Client: The target is the gammaproteobacterial 3-hydroxyacyl-[acyl-carrier-protein] dehydratase FabZ: MTNDIQNYLPHRYPFLLIDKLIKFKKHEFLIAQKNVSNNEPFFQGHFPEHPVFPGVLILEAMAQATALLDFKSNEREKNNLLYYFVGIDKARFKKPVLPGDILIIEVNLIQSKRDVHKFNATCKVDDVVVCTAELLGAVREKNDT

The starting design is a 77-residue minibinder: STLLKMLQIQLKAFEEARKEMIKEGLVDPDEYFSVEVEFKFKDDDGEEVSGDMEWEVSPKTLPYIIEILKFLIKMLQ

How does it sit?

Consultant: All structures and binding effects here are inferred by computation, not observed. The binder's second strand pairs backbone to backbone with the target between Val86 and Phe93. Its first helix rests on the target's Phe15, Val56 and Leu57, while its second covers a largely greasy patch including Phe42, Phe43, Val52 and Pro54.

Client: Is E47G/D52T/L69K predicted to outperform the starting design?

Consultant: No, it underperforms badly, with no reliable pose. The candidate gives up salt bridges from binder Glu47 and Asp52 to target Arg140 and Arg92, and puts a charge where Leu69 meets target Pro54. Any of these could be responsible.

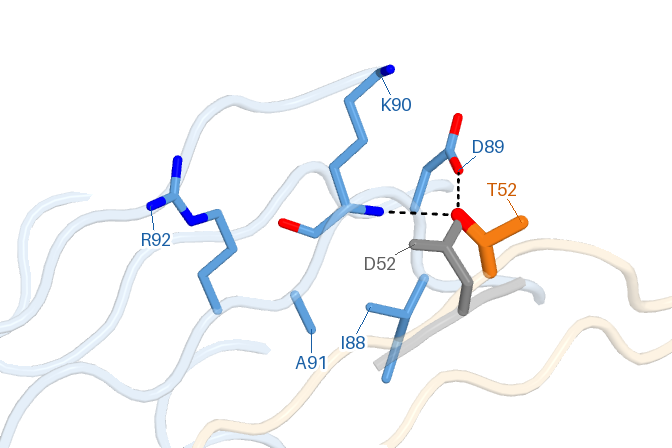
D52T near target Asp89 and Arg92, with the old side chain gray, the new one orange and target residues blue. In every panel, a dashed line is a polar contact in that particular model; the text counts only contacts that most of the models share.

Client: Does E67V/F71N/L76F make a better or worse predicted binder?

Consultant: Neither; it stays comparable. On the second helix, Asn71 hydrogen-bonds to the backbone of target Phe42, perhaps offsetting the lost ring. Phe76 keeps leucine's contact with target Phe15, and Val67 only grazes target His46. The start remains the working design.

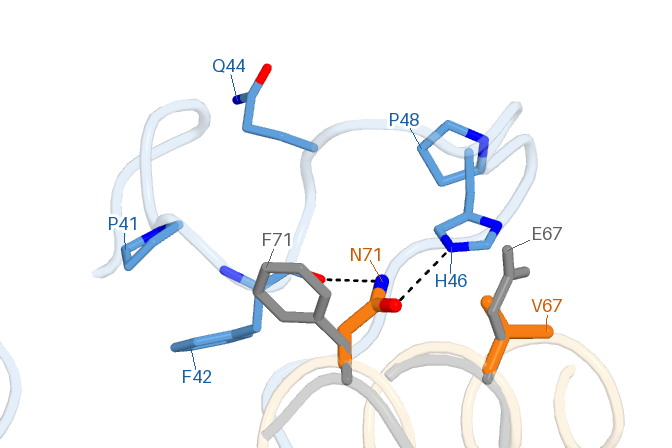
F71N and E67V beside target Pro41, Phe42 and His46.

Client: Does Q10M help or hurt predicted binding?

Consultant: It hurts greatly. Methionine in the first helix still touches target Val56, but cannot make glutamine's hydrogen bond to that backbone. The salt bridge from binder Asp52 to target Arg92 also disappears. I infer that position 10 serves as a polar anchor.

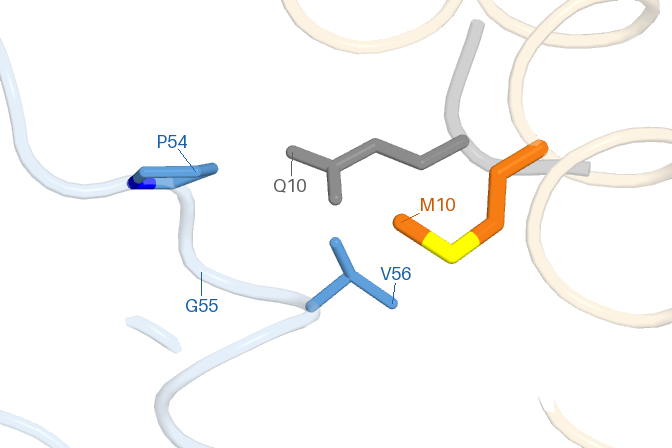
Q10M beside target Gly55 and Val56.

Client: E48R/Y64F/E67Y: good or bad for predicted binding?

Consultant: Bad; it drops sharply. Without its hydroxyl, binder residue 64 loses the hydrogen bond to target Glu49 and shifts toward Phe43, Pro48 and Pro51. Arg48 and Tyr67 hardly reach the target. The lost bond is a plausible cause, though it is not isolated.

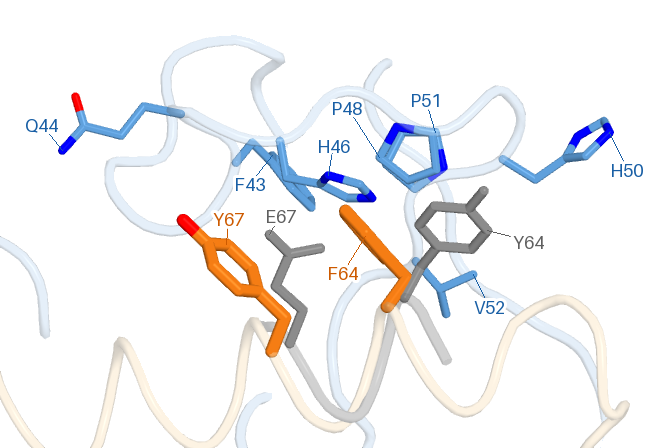
Y64F and E67Y near target Phe43, His46 and His50.

Client: How is S50L/I68M/F71L expected to change binding?

Consultant: It erodes it severely. Binder residue 50 keeps its backbone bond to target Ile88 but loses the one to Val86. On the second helix, Met68 reaches further, to target Phe47 and Val52, while Leu71 lets go of Pro41. Added contacts evidently need not mean a better fit.

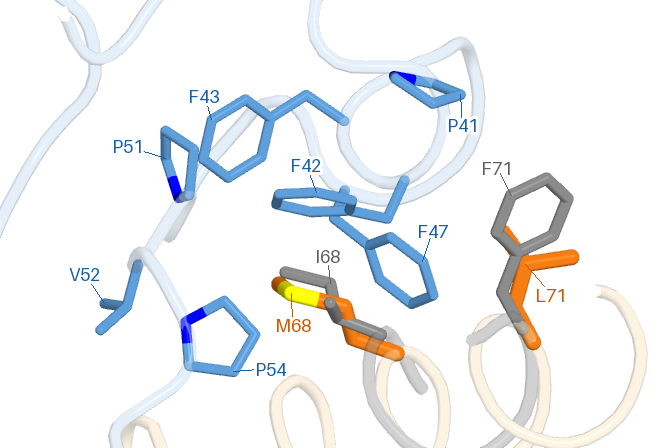
I68M and F71L against target Phe42, Phe43 and Pro54.

Client: Does D43N/D52Y/W55P reduce predicted affinity?

Consultant: Yes, heavily, and no dependable pose emerges. Binder Asp43 only brushes the target, but Tyr52 forfeits the charge pairing with target Arg92. Pro55 removes the ring lying on target Phe93 and, lacking a backbone NH, may distort the pairing strand.

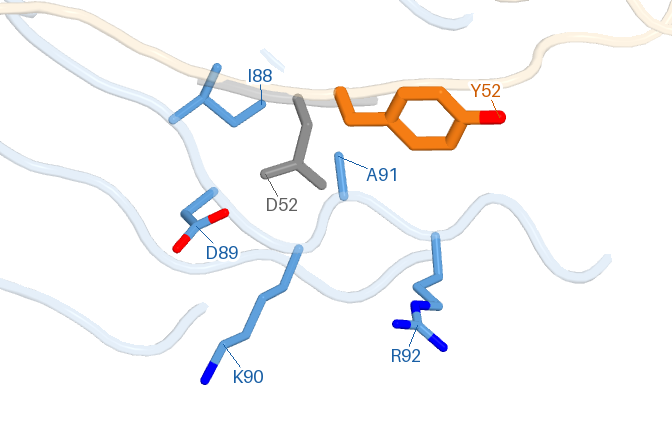
D52Y near target Asp89, Lys90 and Arg92.

Client: Would L3E be expected to beat the working design?

Consultant: No, it falls far short, without a trustworthy pose. Binder Leu3 nestles against target Phe15, Leu57 and Glu60. Glutamate would bring a charge into that greasy contact, next to another acid.

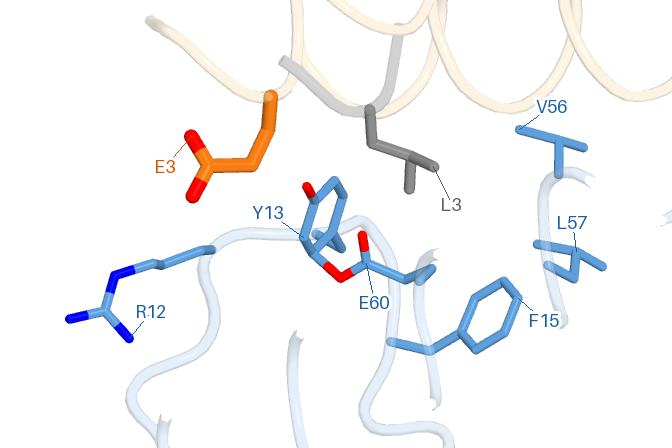
L3E among target Phe15, Leu57 and Glu60.

Client: Is the binder predicted to be better or worse with I68F/L69F/L72Y?

Consultant: Much worse, and its placement is uncertain. The original second-helix side chains fit against target Phe15, Phe42, Phe43, Pro54 and Leu57. Replacing them all with rigid rings probably overcrowds that surface.

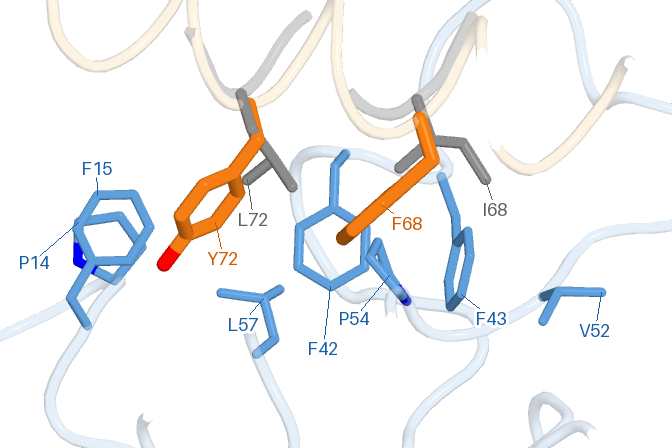
I68F and L72Y near target Phe15, Phe42 and Pro54, with the variant overlaid on the earlier design's pose.

Client: Say whether F39L/D52M/L69M should hurt or help.

Consultant: It is predicted to hurt badly, leaving no convincing pose. Binder Phe39 on target Ile88 and Leu69 on target Pro54 both stay hydrophobic but change shape. Met52 cannot form the salt bridge to target Arg92. Every replacement of Asp52 so far fares poorly, though always alongside other changes.

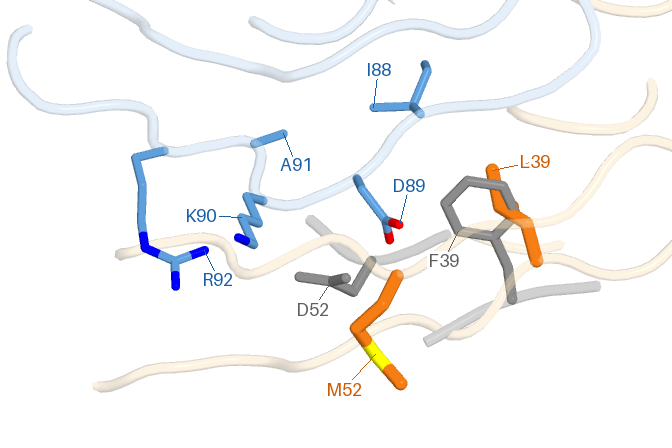
D52M and F39L near target Ile88 and Arg92.

Client: L3K: good idea or bad, by the predictions?

Consultant: Bad; binding falls steeply and no firm pose remains. Lysine could in principle pair with target Glu60, yet it fares poorly, as glutamate does. That suggests binder position 3 needs hydrophobic contact with target Phe15 and Leu57.

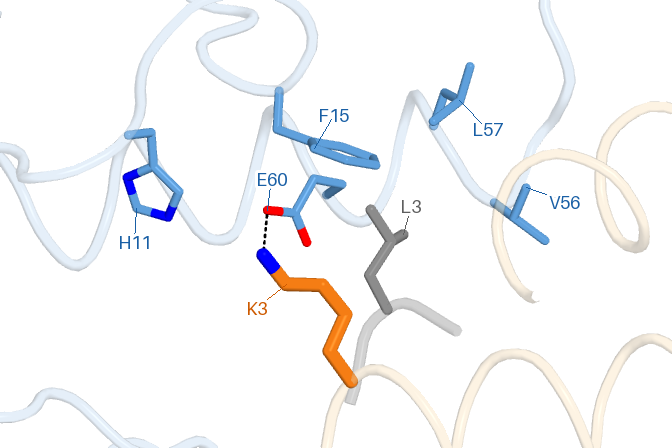
L3K among target Phe15, Leu57 and Glu60.

Client: What does S50Y/M53V/I65Y do to modelled binding?

Consultant: It weakens it drastically, with no credible pose. Binder Met53 reaches target Leu59, Ala91 and Phe93, which may be too far for valine. Tyrosines also add bulk at the strand pairing and beside target Val52. These effects cannot be separated.

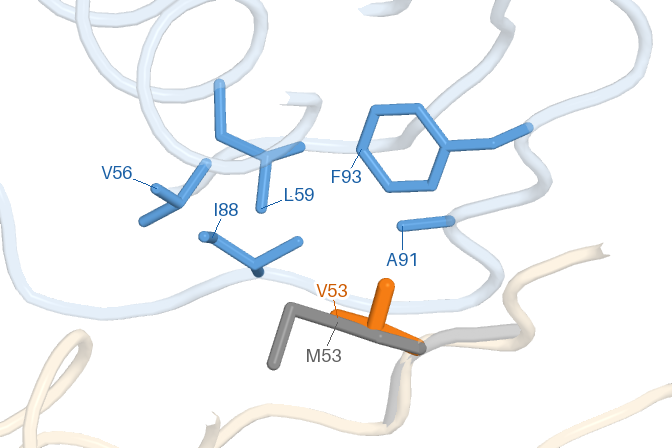
M53V facing target Leu59, Ala91 and Phe93.

Client: Does M6F/E56F/L69Y lower expected affinity?

Consultant: Yes, by a lot, and the pose is unresolved. Rings replace binder Met6 against target Val56 and Ile88, Glu56 beside Lys94, and Leu69 on Pro54. Crowding is a reasonable guess.

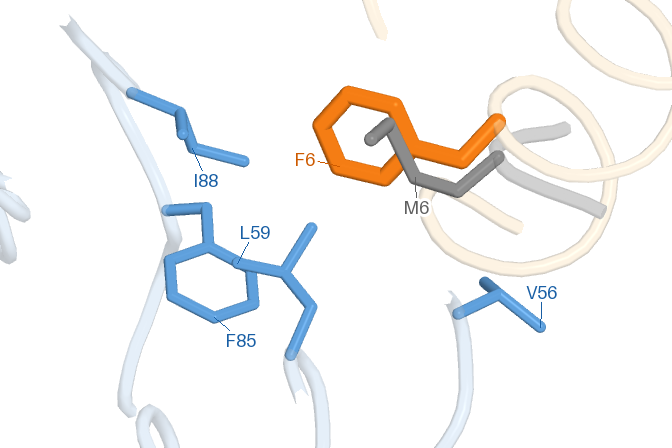
M6F near target Val56 and Ile88.

Client: Does V49I outperform the working design in the predictions?

Consultant: No, it is on par. The longer side chain on the binder's second strand turns a glancing touch into packing on target Val86, while small contacts vanish elsewhere. The change is not kept.

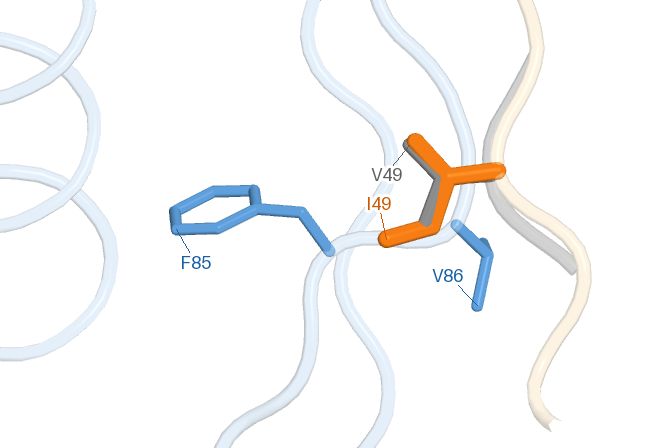
V49I beside target Phe85 and Val86.

Client: Would E56M give a better or worse binder?

Consultant: Neither; predicted binding stays comparable. Binder Met56 keeps the backbone bond to target Phe93 and still lies against Lys94, so the charge seems dispensable. The working design is unchanged.

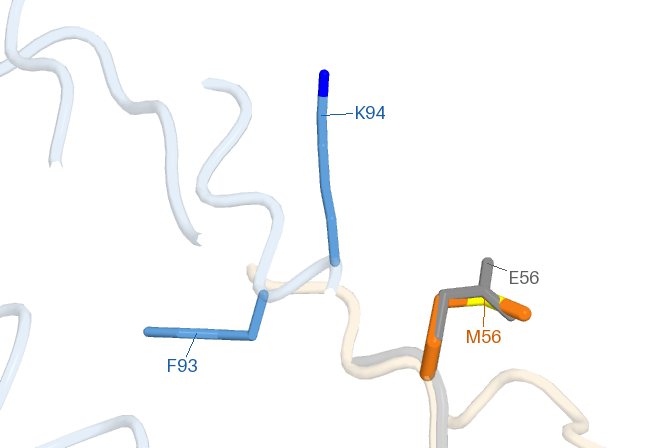
E56M beside target Phe93 and Lys94.

Client: Is Q10E predicted to hurt or help?

Consultant: It helps. Binder Glu10 keeps the hydrogen bond to the target's Val56 backbone and adds one to Gly55. A carboxylate suits the exposed backbone NH groups at the start of a helix, which would also explain methionine's poor showing. Binder Ile65 and Leu72 now reach target Pro54 too. This becomes the working design.

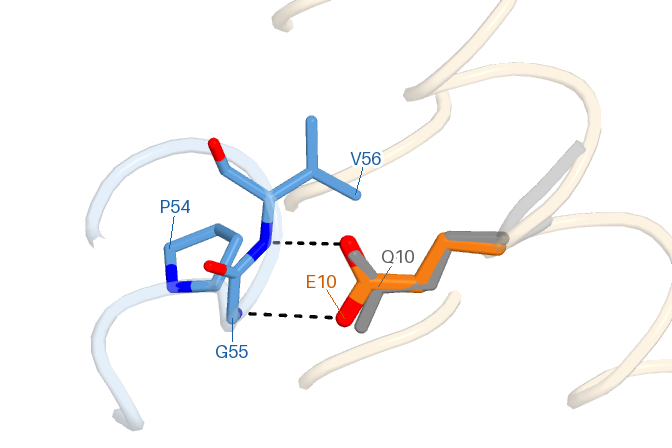
Q10E beside target Pro54, Gly55 and Val56.

Client: Y32F/S50T/W55F: good or bad for expected binding?

Consultant: Neither, really; it holds steady. Binder Phe32 still rests on target Pro96, Thr50 retains the backbone bond to Ile88, and Phe55 still meets Phe93. These conservative swaps preserve the main contacts and are not carried forward.

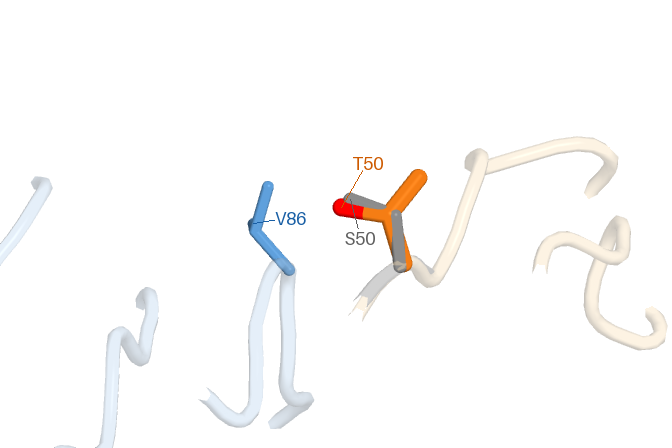
S50T beside target Val86.

Client: How does E56M affect predicted binding with Glu10 in place?

Consultant: It leaves it about as is. Contacts with target Phe93 and Lys94 persist, again suggesting that the backbone matters more than the charge here. The working design keeps Glu56.

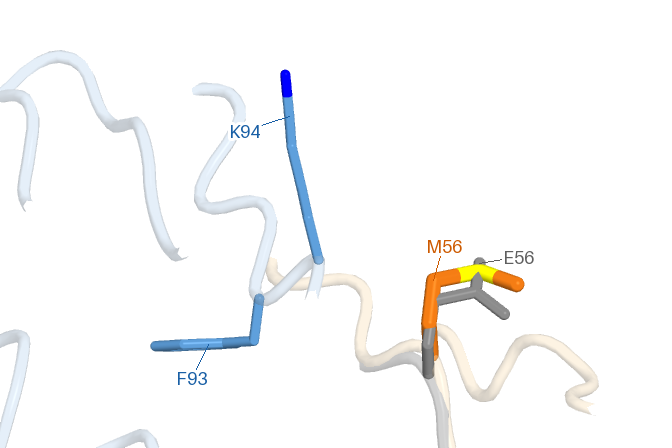
E56M next to target Phe93 and Lys94.

Client: Does W55F/T61A/I65Q reduce modelled affinity?

Consultant: No, affinity seems to increase. Binder Phe55 stays on target Phe93, and Met53 gains contact with target Val56. On the second helix, Ala61 largely withdraws from target His50 and Val52, while Gln65 keeps Val52 but leaves Pro54. These contacts don't clearly explain the gain, and no single change can take the credit. All three are kept.

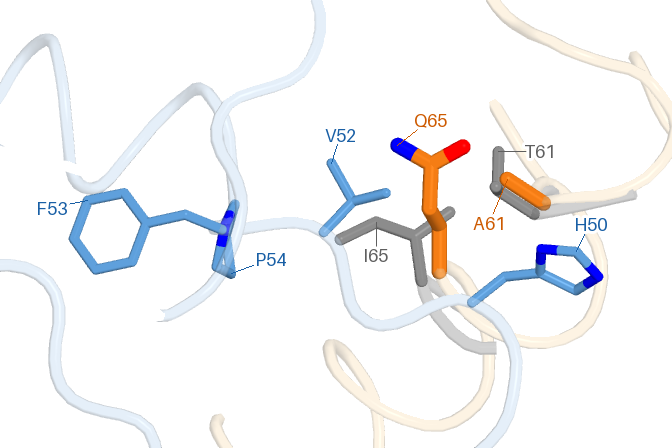
I65Q and T61A near target His50, Val52 and Pro54.

Client: Which design comes out best overall?

Consultant: The one carrying Q10E/W55F/T61A/I65Q, predicted to bind far better than the start and with a confident interface: STLLKMLQIELKAFEEARKEMIKEGLVDPDEYFSVEVEFKFKDDDGEEVSGDMEFEVSPKALPYQIEILKFLIKMLQ

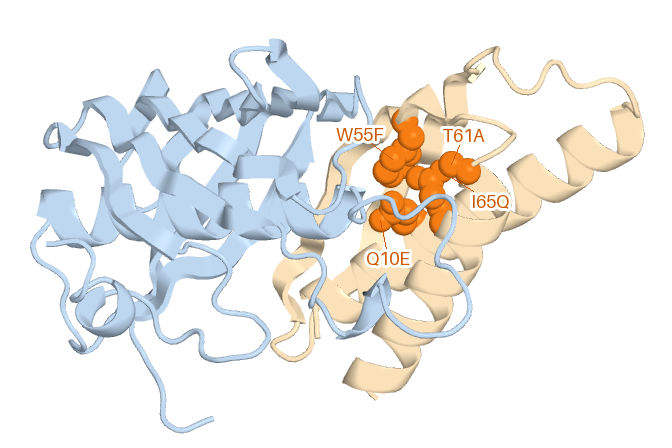
The final complex, with the target pale blue, the binder pale orange and side chains that differ from the start as orange spheres.

Client: What does this target want from a binder?

Consultant: The predictions favor a strand paired along target Val86 to Phe93, flanked by well-fitted hydrophobic helices. The clearest evidence, from single changes, favors leucine over a charge at binder position 3, and a hydrogen-bond acceptor at 10, preferably glutamate, facing the target's Gly55 and Val56 backbone.

Combined changes give weaker support for keeping binder Asp52 near target Arg92, Met53 against Leu59 and Phe93, an aromatic at 55, and Tyr64 bonded to target Glu49. They also favor aliphatic side chains at 68, 69 and 72 over the target's Phe42 and Pro54 patch. Positions 49 and 56 tolerate the swaps tried, and the best design has alanine at 61 and glutamine at 65.

The predictions argue against charges in the greasy contacts, proline in the pairing strand, and bulky rings crowded into places that aliphatic side chains already fill.